The starting design was a nanobody directed at an acyl carrier protein from an unclassified Spiroplasma, and it was modelled lying against a largely helical face of that target. All structures and binding outcomes described here came from computation, not experiment.

Target sequence: MNILKELKTLIDTENIRVRVKNITPTTKFAESGIDSLDLVNLAMAIESKHGITIDDATLLSLKEKSVQDFIDVIEKQVAAKNK

Starting nanobody: QVQLQESGGGLVAAGGSLRLSCAASGNTSLIKIMGWYRQAPGKERELVASIFSDGGTSYADSVKGRFTISRDNAKNTVYLAMASLKPEDTAVYYCAAKLYRGGGGGYYYLRGGIYWGQGTQVTVSS

Residues were numbered sequentially along each chain, not by an antibody scheme. The binder's Lys32 and Ile33 (CDR1), Phe52 (CDR2) and Lys98 (CDR3) covered a mostly hydrophobic target patch formed by Leu37, Val40, Met44, Leu59 and Leu60. Lys98 also hydrogen-bonded to target Asn41. From the framework, Tyr37 and Leu47 met target Asp35, and Glu44 formed a salt bridge with target Arg17. Each round mutated the working design, the best nanobody up to that point, and was compared with it.

Round 1 changed Ser53 to Thr in CDR2, where the serine grazed target Asp56. Predicted binding was essentially unchanged, and the mutation was not kept. Threonine made no lasting contact, suggesting that this position contributed little.

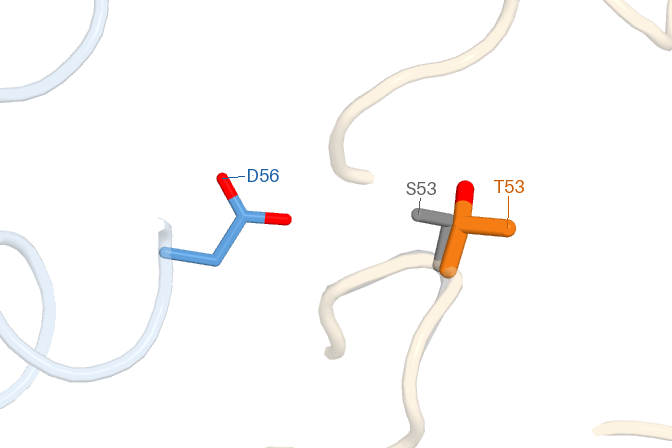
Ser53 to Thr beside target Asp56, with the old side chain in gray, the new one in orange and target residues in blue. Throughout, dashed lines are the polar contacts of just the one model drawn; a bond that most other predictions lack is treated as absent in the text.

In round 2, Tyr108 of CDR3, which brushed target Ser48, became Met. The variant scored about level with the working design and was set aside. Methionine found no stable partner, and the tyrosine's marginal contact was apparently dispensable.

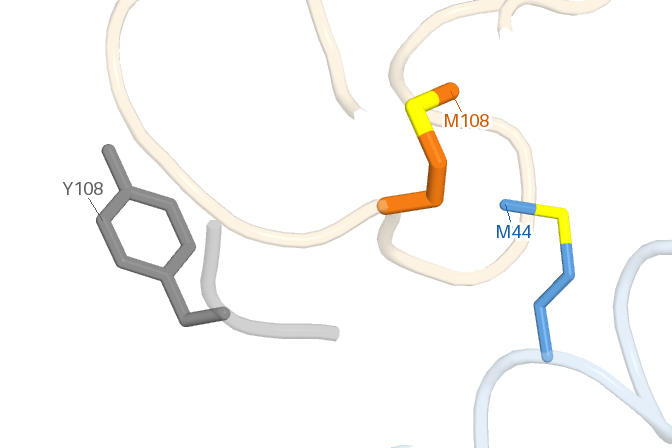
Tyr108 to Met near target Met44, with the old binder superposed on the new pose.

Round 3 mutated the neighboring Tyr107, which had no persistent target contact, to Phe. The modelled interface neither improved nor deteriorated appreciably, so tyrosine stayed. Phenylalanine also remained clear of the target, which probably made the missing hydroxyl irrelevant.

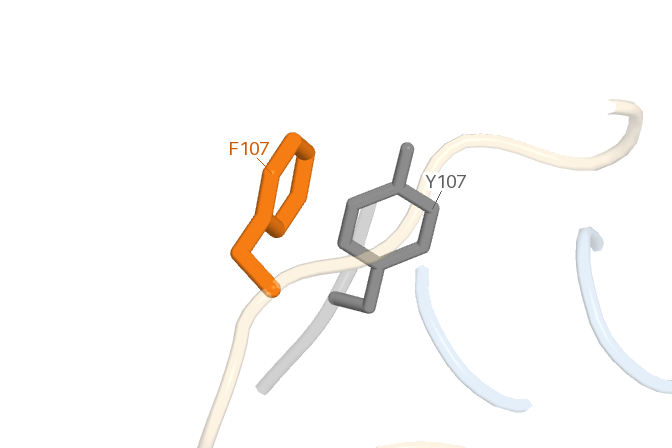
Tyr107 to Phe, with no target residue near enough to be drawn.

Round 4 introduced Ile114 to Tyr in CDR3, replacing a side chain that only skimmed target Asn41. Predicted binding improved, and this became the working design. Tyr114 rested against target Leu37 and Asn41 and hydrogen-bonded to the Asp38 side chain and the backbone of Leu37 and Asp38. A longer side chain with a polar tip could plausibly satisfy groups that isoleucine could not. This seemed to outweigh the loss of contacts from binder Arg101 and Tyr109 to the target's Met44 backbone and Ala45.

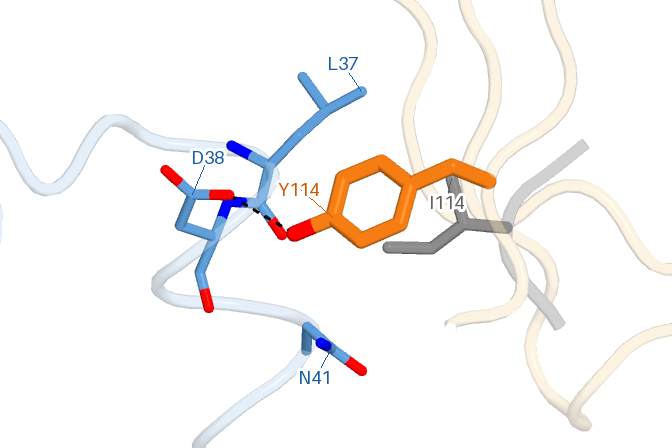
Ile114 to Tyr with target Leu37, Asp38 and Asn41.

Round 5 combined Ser58 to Arg in CDR2 with Leu99 to Phe in CDR3. The serine had lain against target Lys63, and the leucine had made slight contact with target Met44. The variant scored far below the working design and was discarded. It could not be placed reliably on the target, so no new contacts could be read. Repulsion between arginine and Lys63 was one possible cause, but the two mutations were not separated.

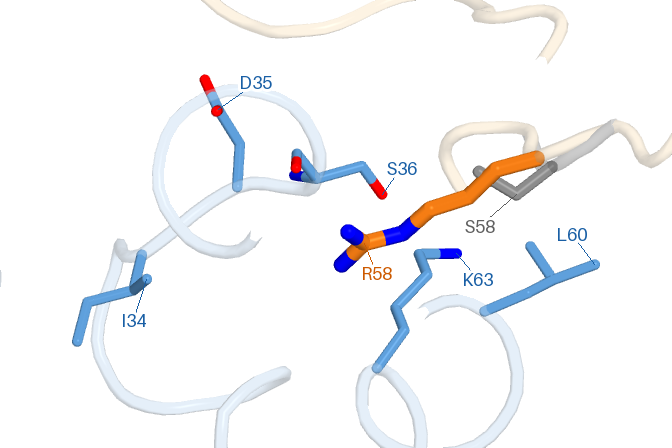
Ser58 to Arg near target Ser36, Leu60 and Lys63, with the variant superposed on the earlier pose.

In round 6, Lys98 and Tyr100 of CDR3 were both changed to Arg. Lys98 had hydrogen-bonded to target Asn41 and leaned on Met44, while Tyr100 had lightly touched target Met44 and Asp56. The pair was computed to be unfavorable and was dropped. Arg98 kept the lysine's contacts, and Arg100 met the target's Met44, formed salt bridges with Glu47 and Asp56, and hydrogen-bonded to the Ile54 backbone. However, binder Lys32 lost target Val40, and binder Phe52 lost target Asp56. The added charge pairs may have come at the expense of existing packing.

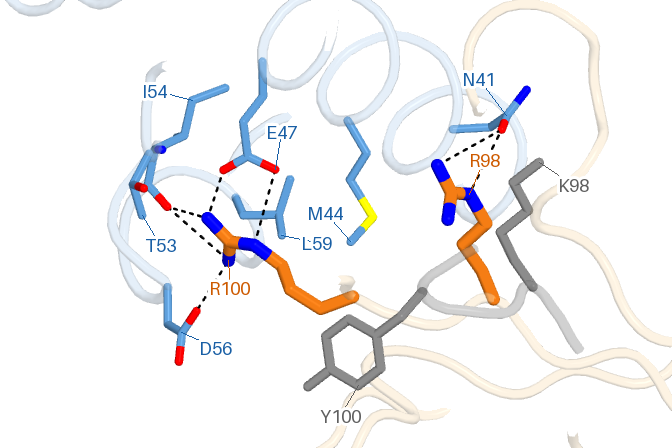
Lys98 to Arg and Tyr100 to Arg with target Asn41, Met44, Glu47, Ile54 and Asp56.

Round 7 changed Gly112 to Glu, at a CDR3 position in glancing contact with target Glu14 and Asn41. By the model, the variant was about as likely to bind as before, and glycine was retained. Glutamate did not engage the target, which may explain why its charge was tolerated.

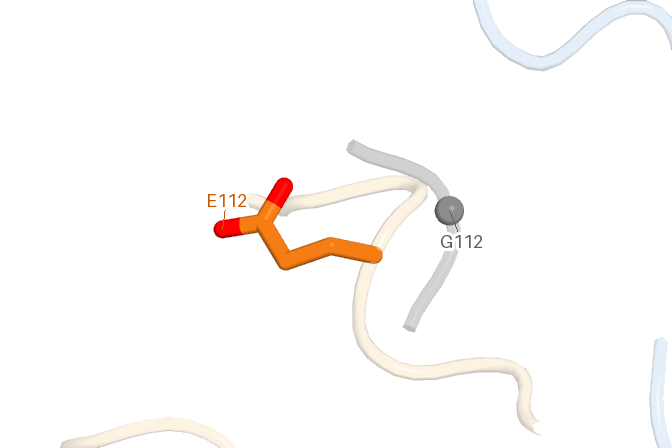
Gly112 to Glu, with the old binder superposed on the new pose and no target residue in range.

Round 8 paired Gly112 to Arg with Leu99 to His, again altering the light contacts with target Glu14 and Asn41 and with target Met44, respectively. Predicted binding was sharply reduced, and neither mutation was kept. No dependable pose emerged. Since both variants lacking Leu99 had fared this way, that residue might have supported the CDR3 conformation, although it was never mutated alone.

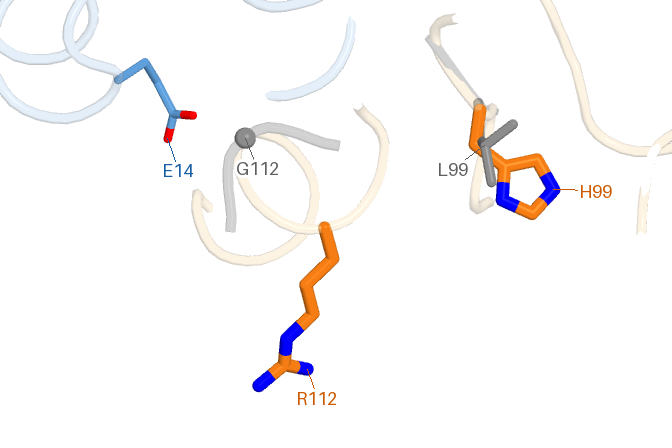
Gly112 to Arg and Leu99 to His with target Glu14, the variant superposed on the earlier pose.

Round 9 replaced two glycines, Gly35 to Phe in CDR1 and Gly56 to Ile in CDR2. They had just reached target Leu37 and Leu60, respectively. The modelled interface deteriorated severely, and the variant was rejected. Its placement on the target was uncertain. Either larger side chain could have caused crowding, and the result did not show which.

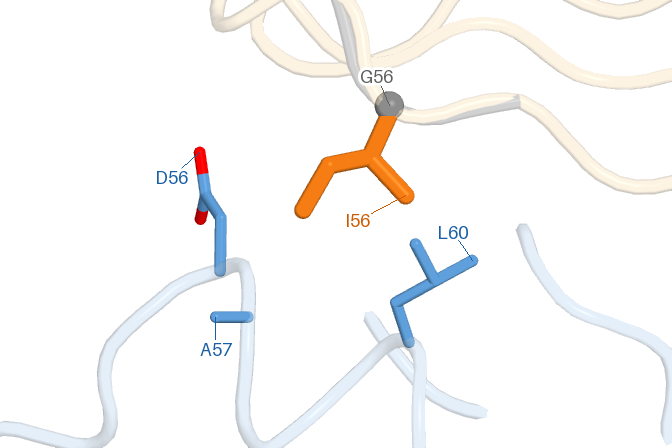
Gly56 to Ile near target Asp56, Ala57 and Leu60, with the variant superposed on the earlier pose.

Round 10 changed Gly35 to Asn, next to target Leu37, together with Tyr59 to Leu at a CDR2 position without a regular target partner. This variant was much less likely to bind, by the model, and was not carried forward. It too lacked a credible pose. Two chemically different replacements of Gly35 had now accompanied large losses, hinting at little room for a side chain there, though each came with a second mutation.

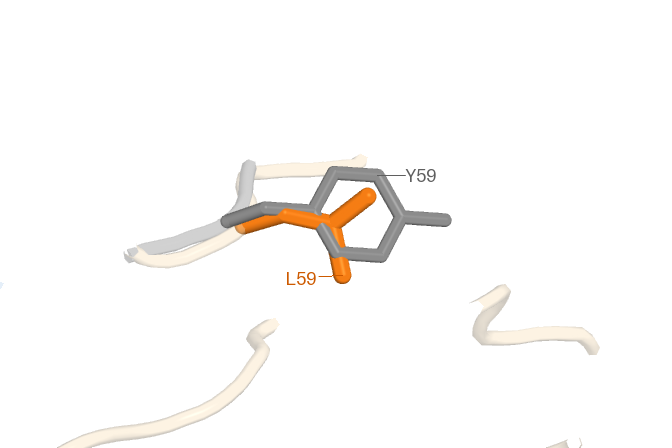
Tyr59 to Leu, with the variant superposed on the earlier pose and no target residue in range.

Round 11 made the CDR3 mutations Tyr100 to Asn and Tyr108 to Gly. Tyr100 had grazed target Met44 and Asp56, whereas Tyr108 by then had no consistent contact. The variant scored below the working design, so both tyrosines remained. Asn100 only brushed Met44, and Gly108 had no steady partner. Elsewhere, the binder's Arg45 backbone and Tyr107 reached target Arg17 and Lys49, respectively, while binder Lys32 lost target Val40, as in round 6. Tyr100 may therefore have helped position Lys32, but neither round isolated it.

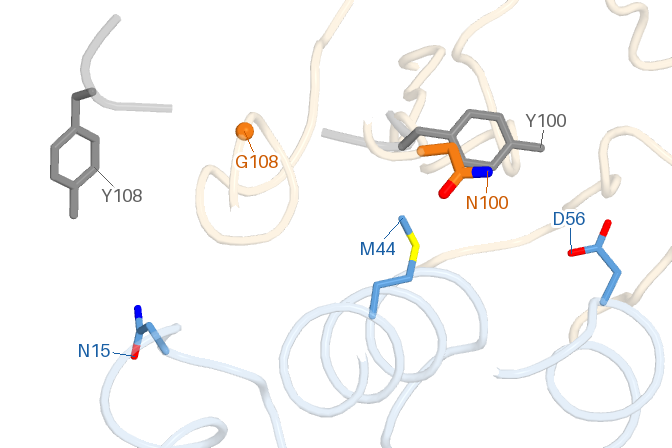
Tyr100 to Asn and Tyr108 to Gly with target Asn15, Met44 and Asp56.

Round 12 made two CDR2 mutations, Gly56 to Leu and Ser58 to Asp. The glycine had scarcely reached target Leu60, and the serine had rested on target Lys63. The combination was computed to be favorable and became the working design. Leu56 packed against the target's Asp56, Ala57 and Leu60. Asp58 formed a salt bridge with target Lys63, hydrogen-bonded to Ser36 and also contacted Leu60, while binder Phe52 lost touch with target Leu59. Added hydrophobic burial and a complementary charge were both plausible contributors, which this round could not distinguish.

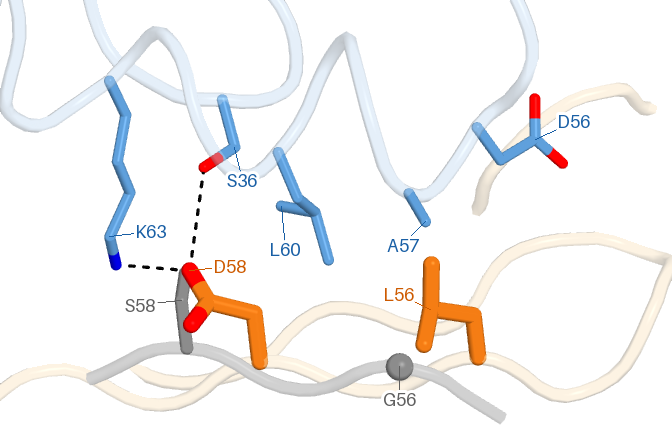
Gly56 to Leu and Ser58 to Asp with target Ser36, Asp56, Ala57, Leu60 and Lys63.

Round 13 combined Lys32 to Glu with Arg111 to Tyr. Lys32 had lain across target Val40 and Met44 and formed a salt bridge with Asp56, while Arg111 in CDR3 had hydrogen-bonded to the backbone of target Thr13. Predicted binding was reduced, and the pair was discarded. Glu32 lost the packing and placed a negative charge near Asp56, and Tyr111 traded the hydrogen bond for contact with target Glu14. Charge repulsion was a likely cause, though not an isolated one.

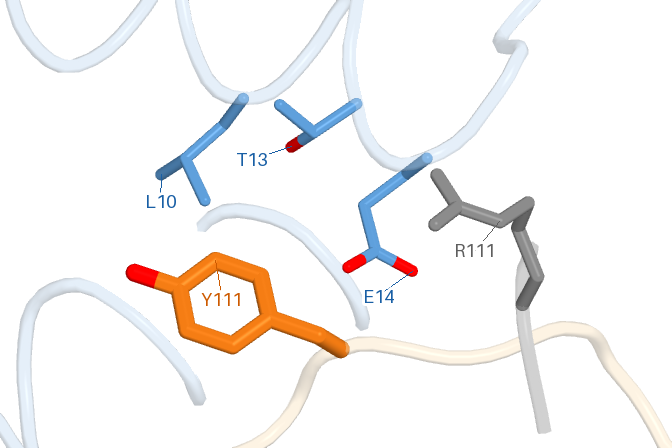
Arg111 to Tyr near target Leu10, Thr13 and Glu14, with the old binder superposed on the new pose.

Round 14 changed Lys32 to Arg alone, at the same contact with target Val40, Met44 and Asp56. The variant scored about the same as the working design, which kept its lysine. Arginine preserved those interactions and added a salt bridge to target Glu47 and a hydrogen bond to the target's Ile54 backbone. A long, positive side chain seemed sufficient, with no evident benefit from further polar contacts.

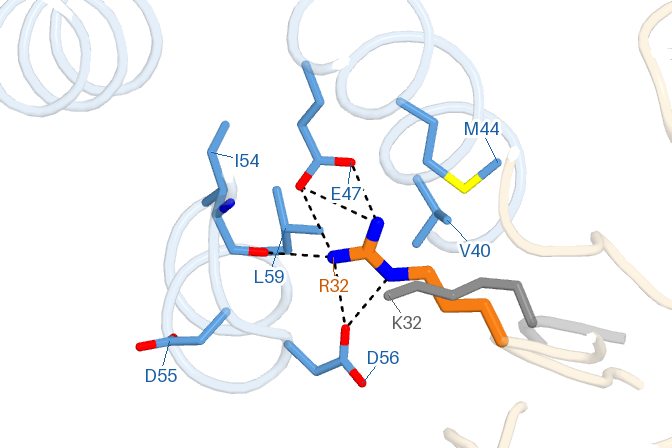
Lys32 to Arg with target Val40, Met44, Glu47, Ile54 and Asp56.

Round 15 returned Leu56 to Gly, removing the side chain that covered target Asp56, Ala57 and Leu60. The modelled interface deteriorated, and leucine was retained. Glycine made only faint contact with Leu60, and binder Phe52 regaining target Leu59 did not compensate. This single mutation showed that Leu56 contributed in its own right, probably through hydrophobic packing.

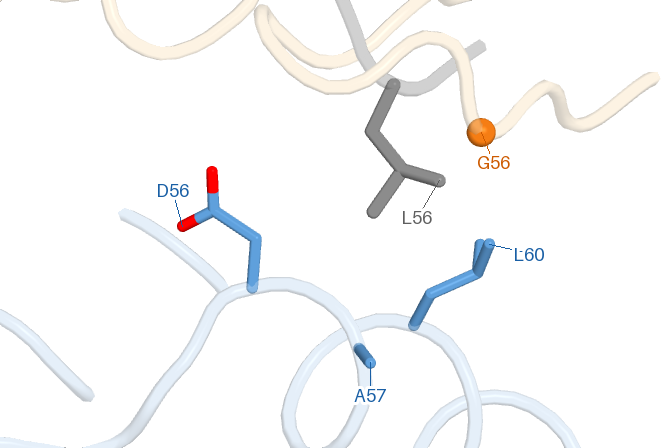
Leu56 to Gly with target Asp56, Ala57 and Leu60.

In round 16, Arg111 was changed to Thr at its hydrogen bond with the target's Thr13 backbone. The effect was computed to be roughly neutral, and the mutation was not adopted. Threonine merely brushed target Thr13 and Glu14. The hydrogen bond thus appeared expendable, pointing toward Glu32 as the more probable liability in round 13.

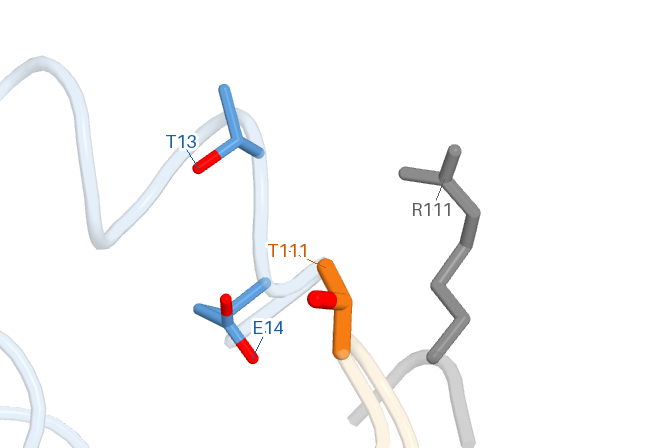
Arg111 to Thr near target Thr13 and Glu14, with the old binder superposed on the new pose.

Round 17 paired Lys32 to Val with Asp54 to Tyr in CDR2. Lys32 had contacted target Val40 and Met44 and paired with Asp56, and binder Asp54 had sat near that same negative charge. The variant scored far below the working design and was dropped. Val32 kept the hydrophobic contacts without the salt bridge, and Tyr54 only grazed Asp56. Losing the positive charge may have outweighed any relief of repulsion, although the tyrosine could also have been responsible.

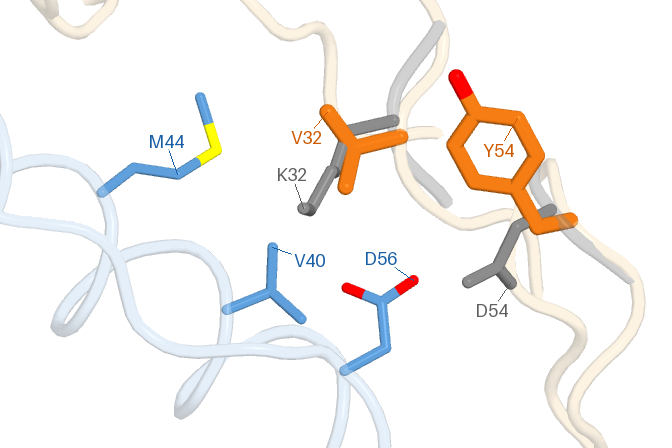
Lys32 to Val and Asp54 to Tyr with target Val40, Met44 and Asp56.

Round 18 changed Asp58 to Asn, where the aspartate had engaged target Ser36, Leu60 and Lys63. By the model, the variant was less likely to bind, so aspartate stayed. Asparagine kept the Ser36 hydrogen bond and the Leu60 contact but lost Lys63. Because the two side chains are similar in size, the negative charge was probably what mattered.

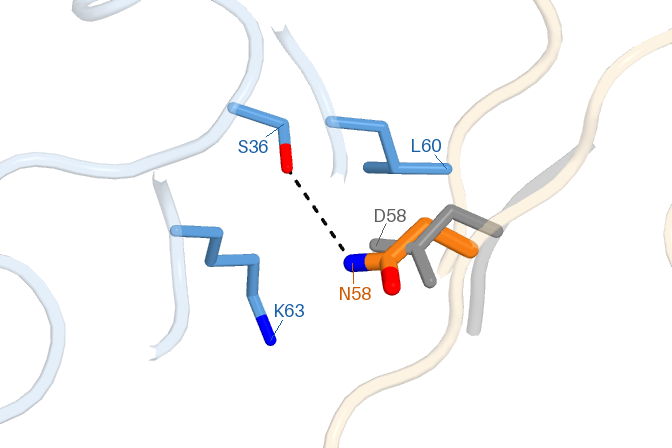
Asp58 to Asn with target Ser36, Leu60 and Lys63.

Round 19 reverted Tyr114 to Ile, replacing the residue that lay on target Leu37 and hydrogen-bonded to Leu37 and Asp38. Predicted binding was reduced, and tyrosine was kept. Isoleucine still contacted Leu37 but made none of the hydrogen bonds, supporting the inference that they underlay the gain in round 4.

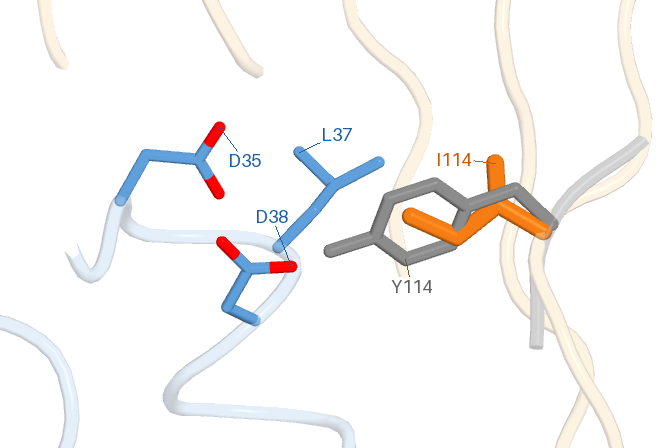
Tyr114 to Ile with target Asp35, Leu37 and Asp38.

The best design overall was that of round 12, carrying Gly56 to Leu, Ser58 to Asp and Ile114 to Tyr. It scored far above the starting nanobody, with moderate confidence in the predicted interface.

Final nanobody: QVQLQESGGGLVAAGGSLRLSCAASGNTSLIKIMGWYRQAPGKERELVASIFSDGLTDYADSVKGRFTISRDNAKNTVYLAMASLKPEDTAVYYCAAKLYRGGGGGYYYLRGGYYWGQGTQVTVSS

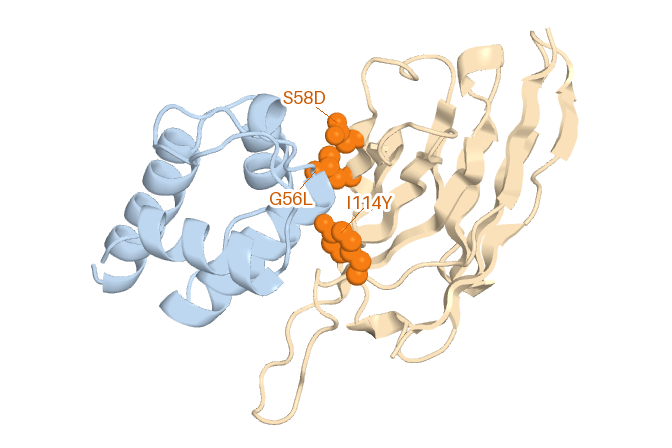
The final complex, with the target in pale blue, the binder in pale orange and side chains differing from the start as orange spheres.

Overall, the predictions favored hydrophobic coverage of the target's helices, bordered by well-matched polar groups. Single mutations supported three choices in the binder: leucine at 56 against target Ala57 and Leu60, a negative charge at 58 facing target Lys63, and tyrosine at 114 hydrogen-bonding to target Leu37 and Asp38. Binder position 32 appeared to need lysine or arginine, long enough to cross target Val40 and Met44 and reach Asp56. Binder Ile33, Tyr37, Glu44, Leu47, Phe52 and Lys98 carried much of the remaining interface, but none was tested alone.

The substitutions tried singly at binder positions 53, 107, 108, 111 and 112 made little predicted difference, and additional salt bridges did not guarantee a gain. The predictions argued against neutralizing Asp58 or shrinking Leu56 or Tyr114. On the weaker evidence of paired mutations, they also favored keeping the positive charge at binder position 32, avoiding one at 58, and leaving Gly35, Leu99 and Tyr100 in place.